User: The target is a MADS-box domain-containing protein from flowering plants, and the binder is a nanobody, numbered sequentially.

Target: MGRGKIEIRRIDNTTSRQVTFSKRRKGLLKKAKELAILCDAEVGLIIFSSTGKLYEFASTRFAASYHLII

Starting binder: QVQLVESGGGSVQAGGSLRLSCAASGNTYLIAIFGWFRQAPGKEREGVAALNTRLGSTYYADSVKGRFTVSLDNAKNTVYLQMNSLKPEDTALYYCAADDWFTPDLDLDEDDYEYWGQGTQVTVSA

Here is the predicted structure of the unmutated complex.
């Protein structure tokens, strides 16, 4: 049994949306760190929440490269 | 991963001062924000202060503004909370927290912090 079909749709409840955003944001960071460490990848993440809050992550190598571009 | 250990708690009379320390160890080079939270008996945990390691910016709860100062010693991977003009209502278990997400919009939302210490007790007597 593979992963079931998950219909991706907008969450209308504000509290549920915030909880889901927090969980998904944390999971995304975990995967980004795995790419950076396991695969020696350069990874950067930029997220604006639905309320406009900015979250950033950059691996050490990406942080150095990102700084040079900006 | 990241471990946080608080120290510097104790008992003090109202009007006194204490400095809390939070030593970070492990993969500390990615830490983007630190926070201090506190929980008084029978109350919900509340945010006290936060610091952004990249910008050095800080944020304070209204109840502690002007009395508490958060600071960072990057060389020691240690964040401090200087608490002045202490009041009995500052009595609480104080927690250090940290996270790898950088956010310039510092706030005191517990959900923004992945790593937590065990806490250090501060008791302020009248």
């Amino acid at each position: 049994m593979g992963r079931g079909k998950i219909e991706i749709r907008r969450i209308d409840n504000t509290t549920s949306r915030q909880v889901t955003f927090s969980k998904r944001r944390k999971g995304l960071l975990k995967k980004a760190k795995e790419l950076a460490i396991l695969c020696d990848a350069e990874v950067g993440l930029i997220i604006f929440s639905s309320t406009g809050k900015l979250y950033e992550f950059a691996s050490t190598r990406f942080a150095a490269s990102y700084h040079l571009i900006i | 991963q990241v471990q946080l250990v608080e120290s510097g708690g104790g008992s003090v009379q109202a009007g006194g001062s204490l400095r809390l320390s939070c030593a970070a160890s492990g993969n500390t080079y990615l830490i983007a924000i630190f926070g201090w939270f506190r929980q008084a008996p029978g109350k919900e945990r509340e945010g006290v202060a936060a610091l952004n390691t990249r910008l050095g910016s800080t944020y304070y709860a209204d109840s502690v503004k002007g009395r508490f100062t958060v600071s960072l010693d990057n060389a020691k991977n240690t964040v401090y909370l200087q608490m002045n003009s202490l009041k009995p209502e500052d009595t609480a278990l104080y927690y250090c927290a940290a996270d790898d997400w950088f956010t310039p919009d510092l706030d005191l939302d517990e959900d923004d912090y992945e790593y937590w210490g065990q806490g250090t007790q501060v008791t302020v007597s009248a």

How does it sit?

Model: Mostly through CDR3. Binder Trp101 lies against target Arg25, Leu29, Leu45, Ile47 and strand residues Tyr55 to Phe57, while nearby aspartates pair with the target's basic side chains. CDR1 and CDR2 also touch that strand. Every structure and outcome here is computed rather than measured.

User: Binder Asp100 forms a salt bridge with target Lys33. Is D100W a downgrade?

Model: Yes, a large predicted downgrade. No reliable pose emerges, perhaps because tryptophan removes the charge pairing and adds bulk.

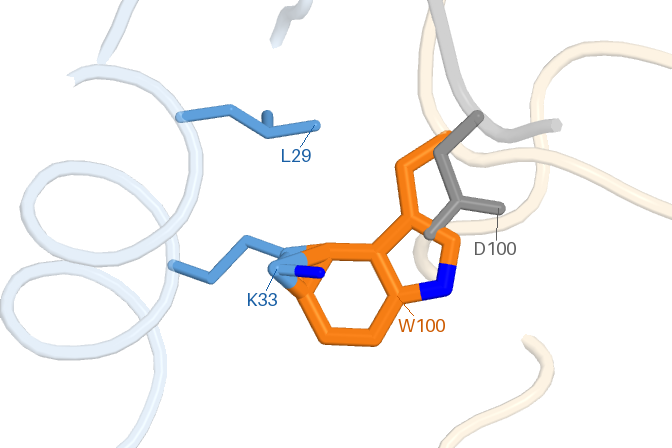
D100W beside target Leu29 and Lys33, with the old side chain gray, the new one orange and target residues blue. These views use one predicted model apiece and draw its polar contacts as dashes; some don't hold up in repeat predictions, and the text doesn't count them.

User: Binder Arg54 pairs with target Glu56, which binder Phe102 also touches and hydrogen-bonds, backbone to backbone. Does binding survive R54T/F102L intact?

Model: No, predicted binding weakens sharply. The model cannot place the binder confidently, and either edit could be responsible.

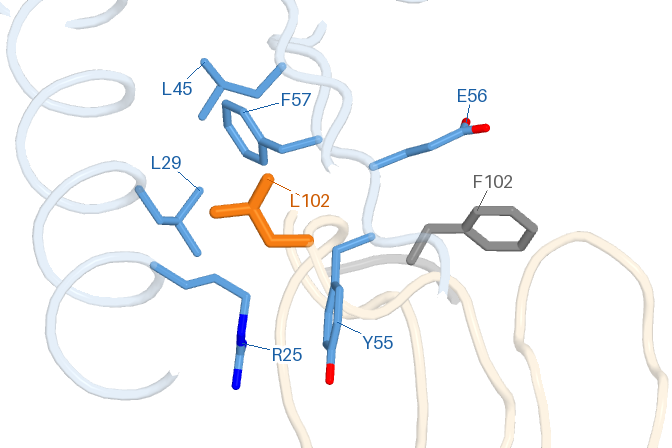
F102L, overlaid on the earlier pose, with target Tyr55, Glu56 and Phe57.

User: Binder Leu30, in CDR1, rests on target Phe57. Is L30Y an upgrade?

Model: Yes, a predicted upgrade, and it becomes the baseline. Tyrosine keeps Phe57, reaches target Lys33 and Ser59, and hydrogen-bonds to the Ser59 backbone. A longer ring with a polar tip seems to suit this spot between helix and strand.

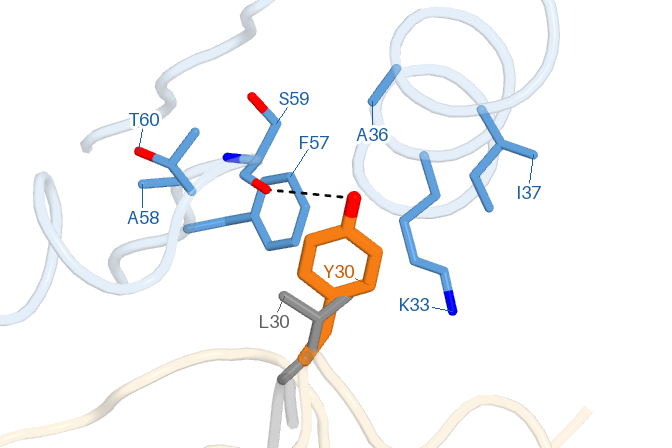
L30Y with target Lys33, Phe57 and Ser59.

User: Binder Asp112 pairs with target Arg25 and Lys53 and hydrogen-bonds to Tyr55. Rate D112Q: helps, hurts, or neutral?

Model: It hurts badly in the prediction. Glutamine merely rests against Tyr55, and binder Asp111 loses its bonds to target Ser22 and Lys26. A neutral amide apparently cannot anchor this basic patch.

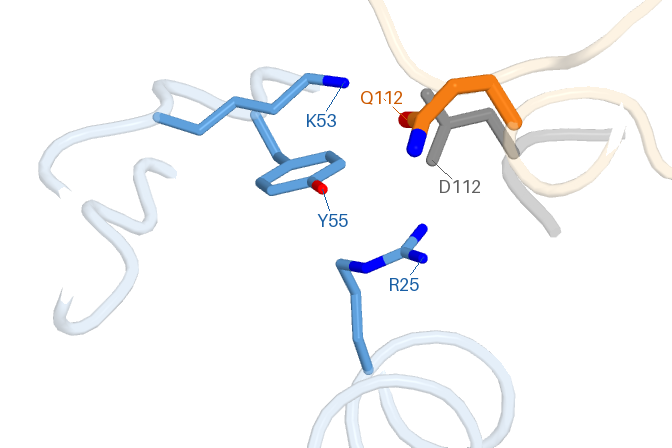
D112Q with target Arg25, Lys53 and Tyr55.

User: In the baseline, binder Tyr29 touches target Arg61 and hydrogen-bonds to its backbone, while binder Pro104 touches target Leu54. Is Y29L/P104Y a step down?

Model: Yes, a predicted step down. Binder Leu29 makes no lasting contact, and Tyr104 still touches only Leu54. Losing Arg61 may matter, but the edits are not separated.

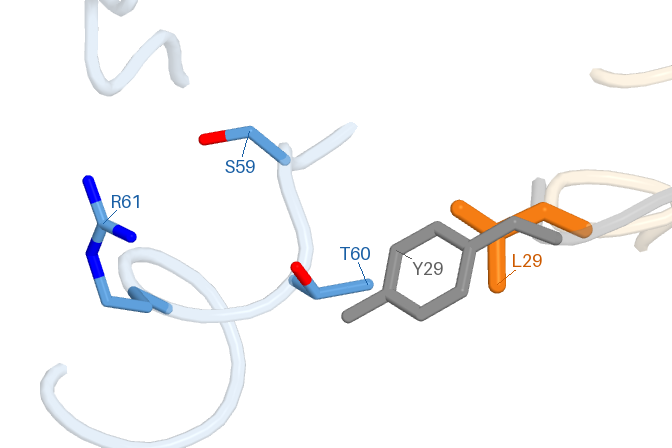
Y29L with target Ser59, Thr60 and Arg61.

User: Binder Tyr30 spans target Lys33, Phe57 and Ser59, and binder Trp101 covers the hydrophobic patch around target Leu45. Does binding hold up under Y30L/W101F?

Model: No, it is predicted to fall steeply, with no dependable pose. The starting design docks with Leu30 and differs from this variant only at 101, suggesting that phenylalanine is too small to replace tryptophan.

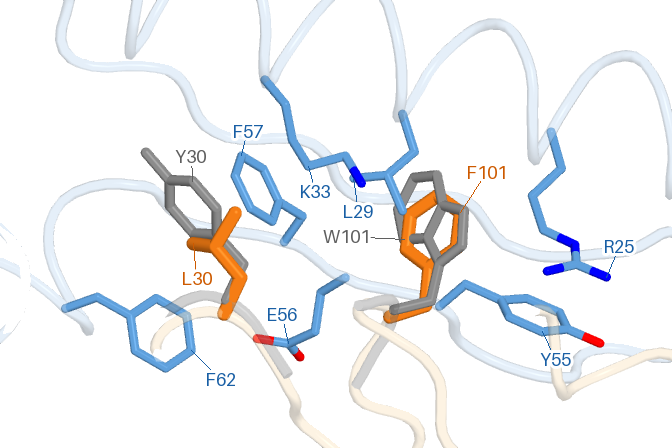
Y30L/W101F with target Arg25, Leu29, Lys33 and Phe57.

User: Binder Phe102 lies against target Glu56, their backbones hydrogen-bonded. Is F102W an upgrade?

Model: No, a predicted downgrade. Tryptophan keeps those contacts, but binder Thr103 and Asp105 gain bonds to the target Leu54 backbone while binder Asp111 loses its bonds to target Ser22 and Lys26. The larger ring may shift the loop.

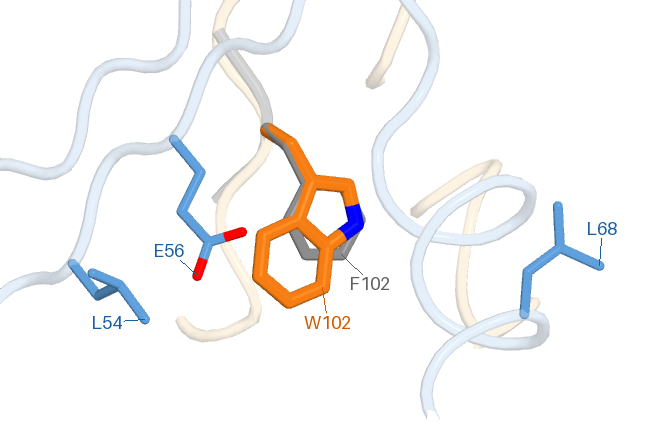
F102W with target Leu54, Glu56 and Leu68.

User: Binder Asp112 holds target Arg25, Lys53 and Tyr55. Does D112V help, hurt, or do neither?

Model: It is predicted to hurt greatly, leaving no trustworthy pose. Valine offers neither charge nor side-chain hydrogen bonds, which likely explains the loss.

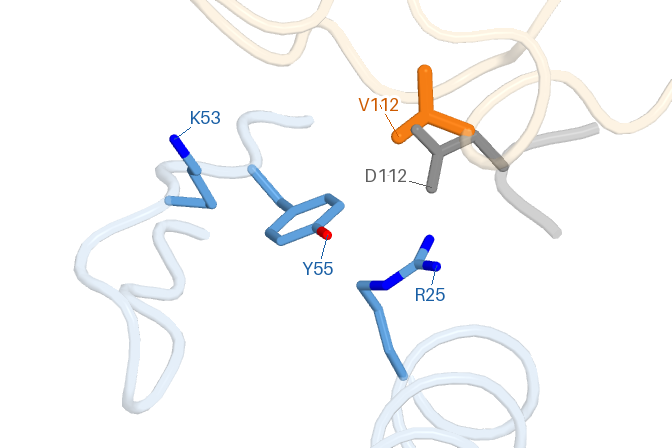
D112V with target Arg25, Lys53 and Tyr55.

User: Should F102N, replacing the binder ring against target Glu56, count as a downgrade?

Model: No, a predicted upgrade, and it carries forward. Asparagine keeps the backbone pairing and adds another hydrogen bond to Glu56, while binder Asp112 settles against target Tyr55. A small polar group probably suits this acidic neighbor better than a ring.

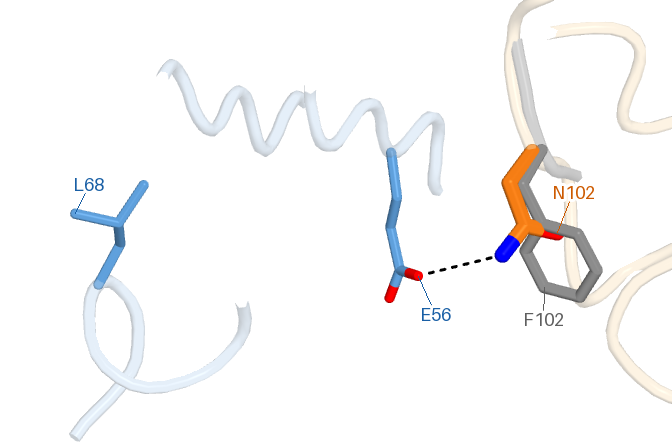
F102N with target Glu56 and Leu68.

User: Binder Tyr29 leans on target Arg61 and bonds to its backbone. Does binding survive Y29D?

Model: Not intact: predicted binding weakens. Despite its opposite charge, aspartate forms no stable contact with Arg61, and binder Tyr30 loses its bond to target Ser59. It may simply be too short.

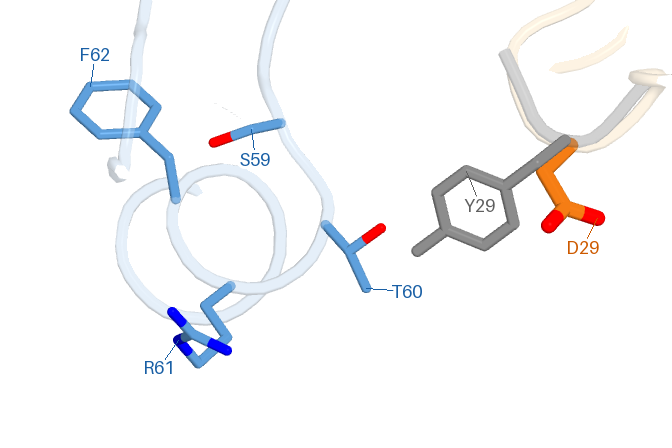
Y29D with target Ser59, Arg61 and Phe62.

User: Binder Tyr30 touches target Lys33, Phe57 and Ser59, and binder Asp107 pairs with target Lys53. Is Y30T/D107E an improvement?

Model: No, a large predicted downgrade, without a credible pose. Threonine lacks tyrosine's reach and glutamate could misplace the charge, but neither can be singled out.

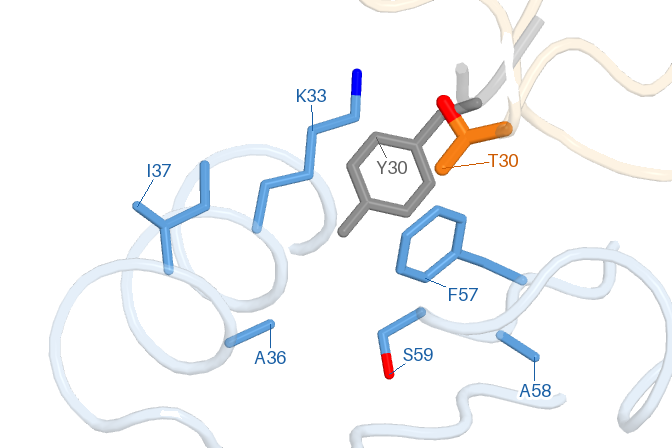
Y30T with target Lys33, Phe57 and Ser59.

User: Rate Y30R, which replaces that same binder ring beside target Lys33 and Phe57.

Model: It hurts severely in the prediction, and the pose is uncertain. Arginine gives up aromatic packing and would bring a positive charge near Lys33, both plausible costs.

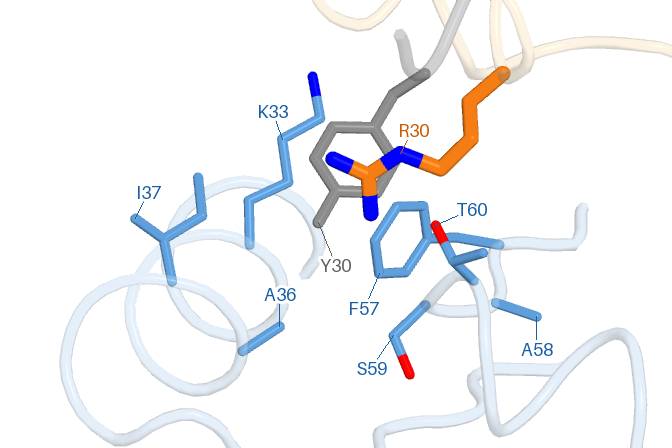
Y30R with target Lys33, Phe57 and Ser59.

User: Binder Asp111 hydrogen-bonds to target Ser22 and pairs with Arg25 and Lys26. Is D111Q a downgrade?

Model: No, essentially a lateral move in the prediction, so the baseline stays. Glutamine only grazes those residues. The contacts do not explain why losing them costs so little.

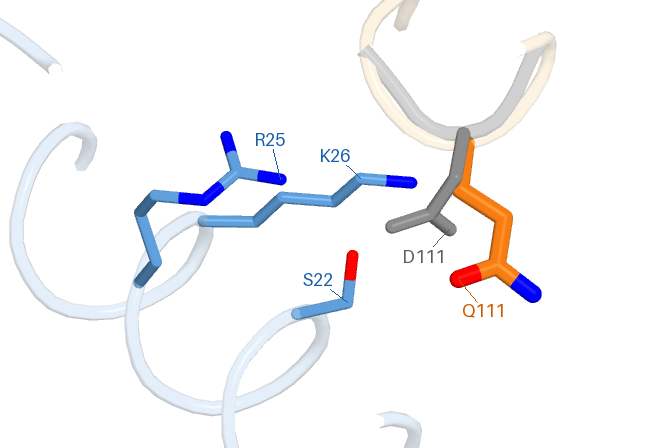
D111Q with target Ser22, Arg25 and Lys26.

User: Binder Asn102 bonds to target Glu56, and binder Asp112 to target Arg25, Lys53 and Tyr55. Does binding come through N102F/D112E intact?

Model: No, predicted binding drops sharply. Phe102 gives up the extra hydrogen bond, and Glu112 keeps Lys53 and Tyr55 but misses Arg25. Undoing F102N probably accounts for part of the loss, and glutamate's extra length may add to it.

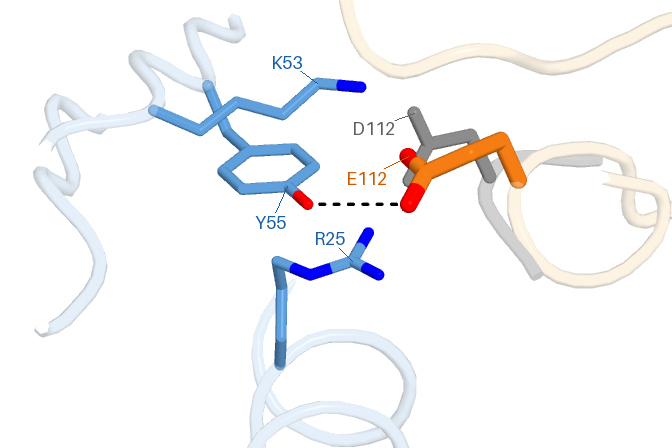
D112E with target Arg25, Lys53 and Tyr55.

User: Is Y29G, removing the binder side chain against target Arg61, an upgrade?

Model: No, a predicted downgrade. Glycine has no persistent contact, and binder Tyr30 again loses its bond to target Ser59. Tyr29 seems both to hold Arg61 and to steady its neighbor.

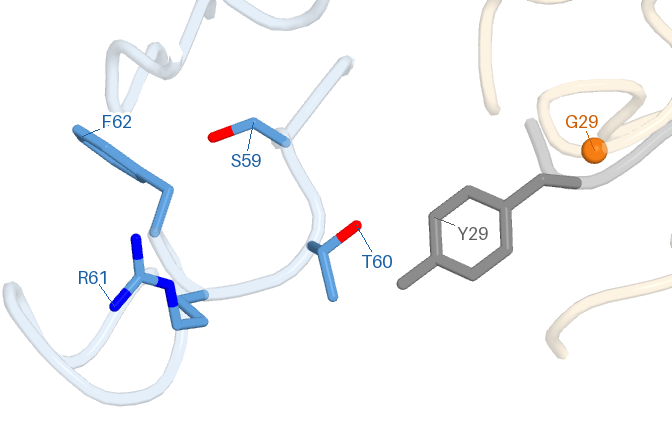
Y29G with target Ser59, Arg61 and Phe62.

User: Binder Thr103 rests on target Lys53 and Tyr55, and binder Asp105 brushes target Gly52 to Leu54. Rate T103I/D105E: helps, hurts, or neutral?

Model: It helps in the prediction and becomes the baseline. Ile103 touches the same residues, while Glu105 makes no consistent contact. Isoleucine may pack better against the ring and the lysine's carbon chain, but the contacts do not show which edit earns the gain.

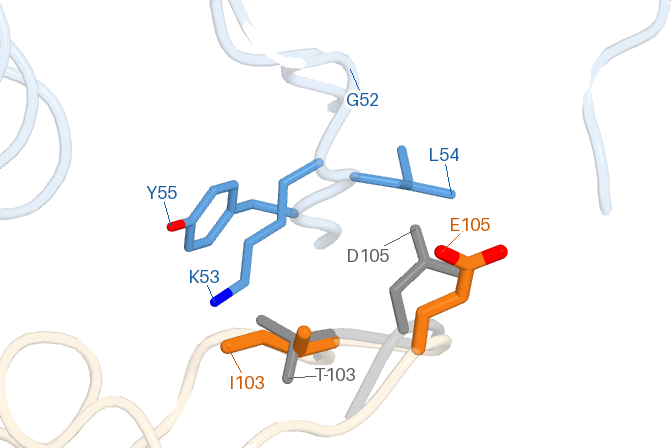
T103I/D105E with target Gly52, Lys53, Leu54 and Tyr55.

User: Which design is best overall?

Model: The one carrying L30Y/F102N/T103I/D105E. It is predicted to be far better than the start, with moderate confidence in its interface.

Final binder: QVQLVESGGGSVQAGGSLRLSCAASGNTYYIAIFGWFRQAPGKEREGVAALNTRLGSTYYADSVKGRFTVSLDNAKNTVYLQMNSLKPEDTALYYCAADDWNIPELDLDEDDYEYWGQGTQVTVSA

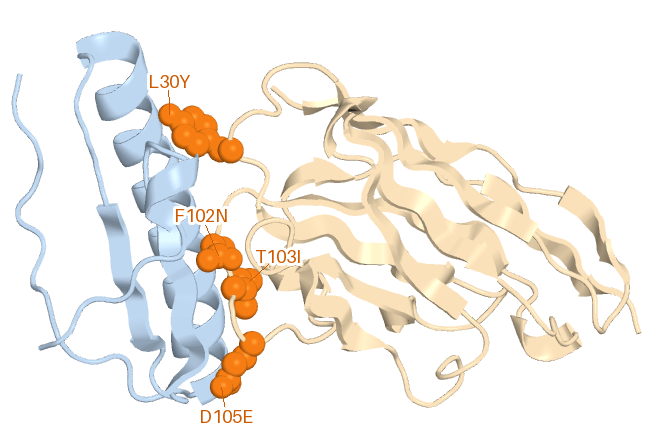
The final complex, with the target pale blue, the binder pale orange and changed side chains as orange spheres.

User: What does this target want from a binder?

Model: The predictions favor Trp101 on the target's hydrophobic patch, with small, polar Asn102 bonding to target Glu56. They favor aspartate at binder 112 for target Arg25 and Lys53, and at 100 for Lys33, whereas the charge at 111 appears dispensable. In CDR1, they favor tyrosines at 29 and 30, reaching target Arg61 and the Phe57 to Ser59 stretch. Ile103 and Glu105 are supported only as a pair.

They argue against tryptophan at binder 100 or 102, a smaller ring at 101, short side chains at 29, arginine at 30, and removing the charge at 112.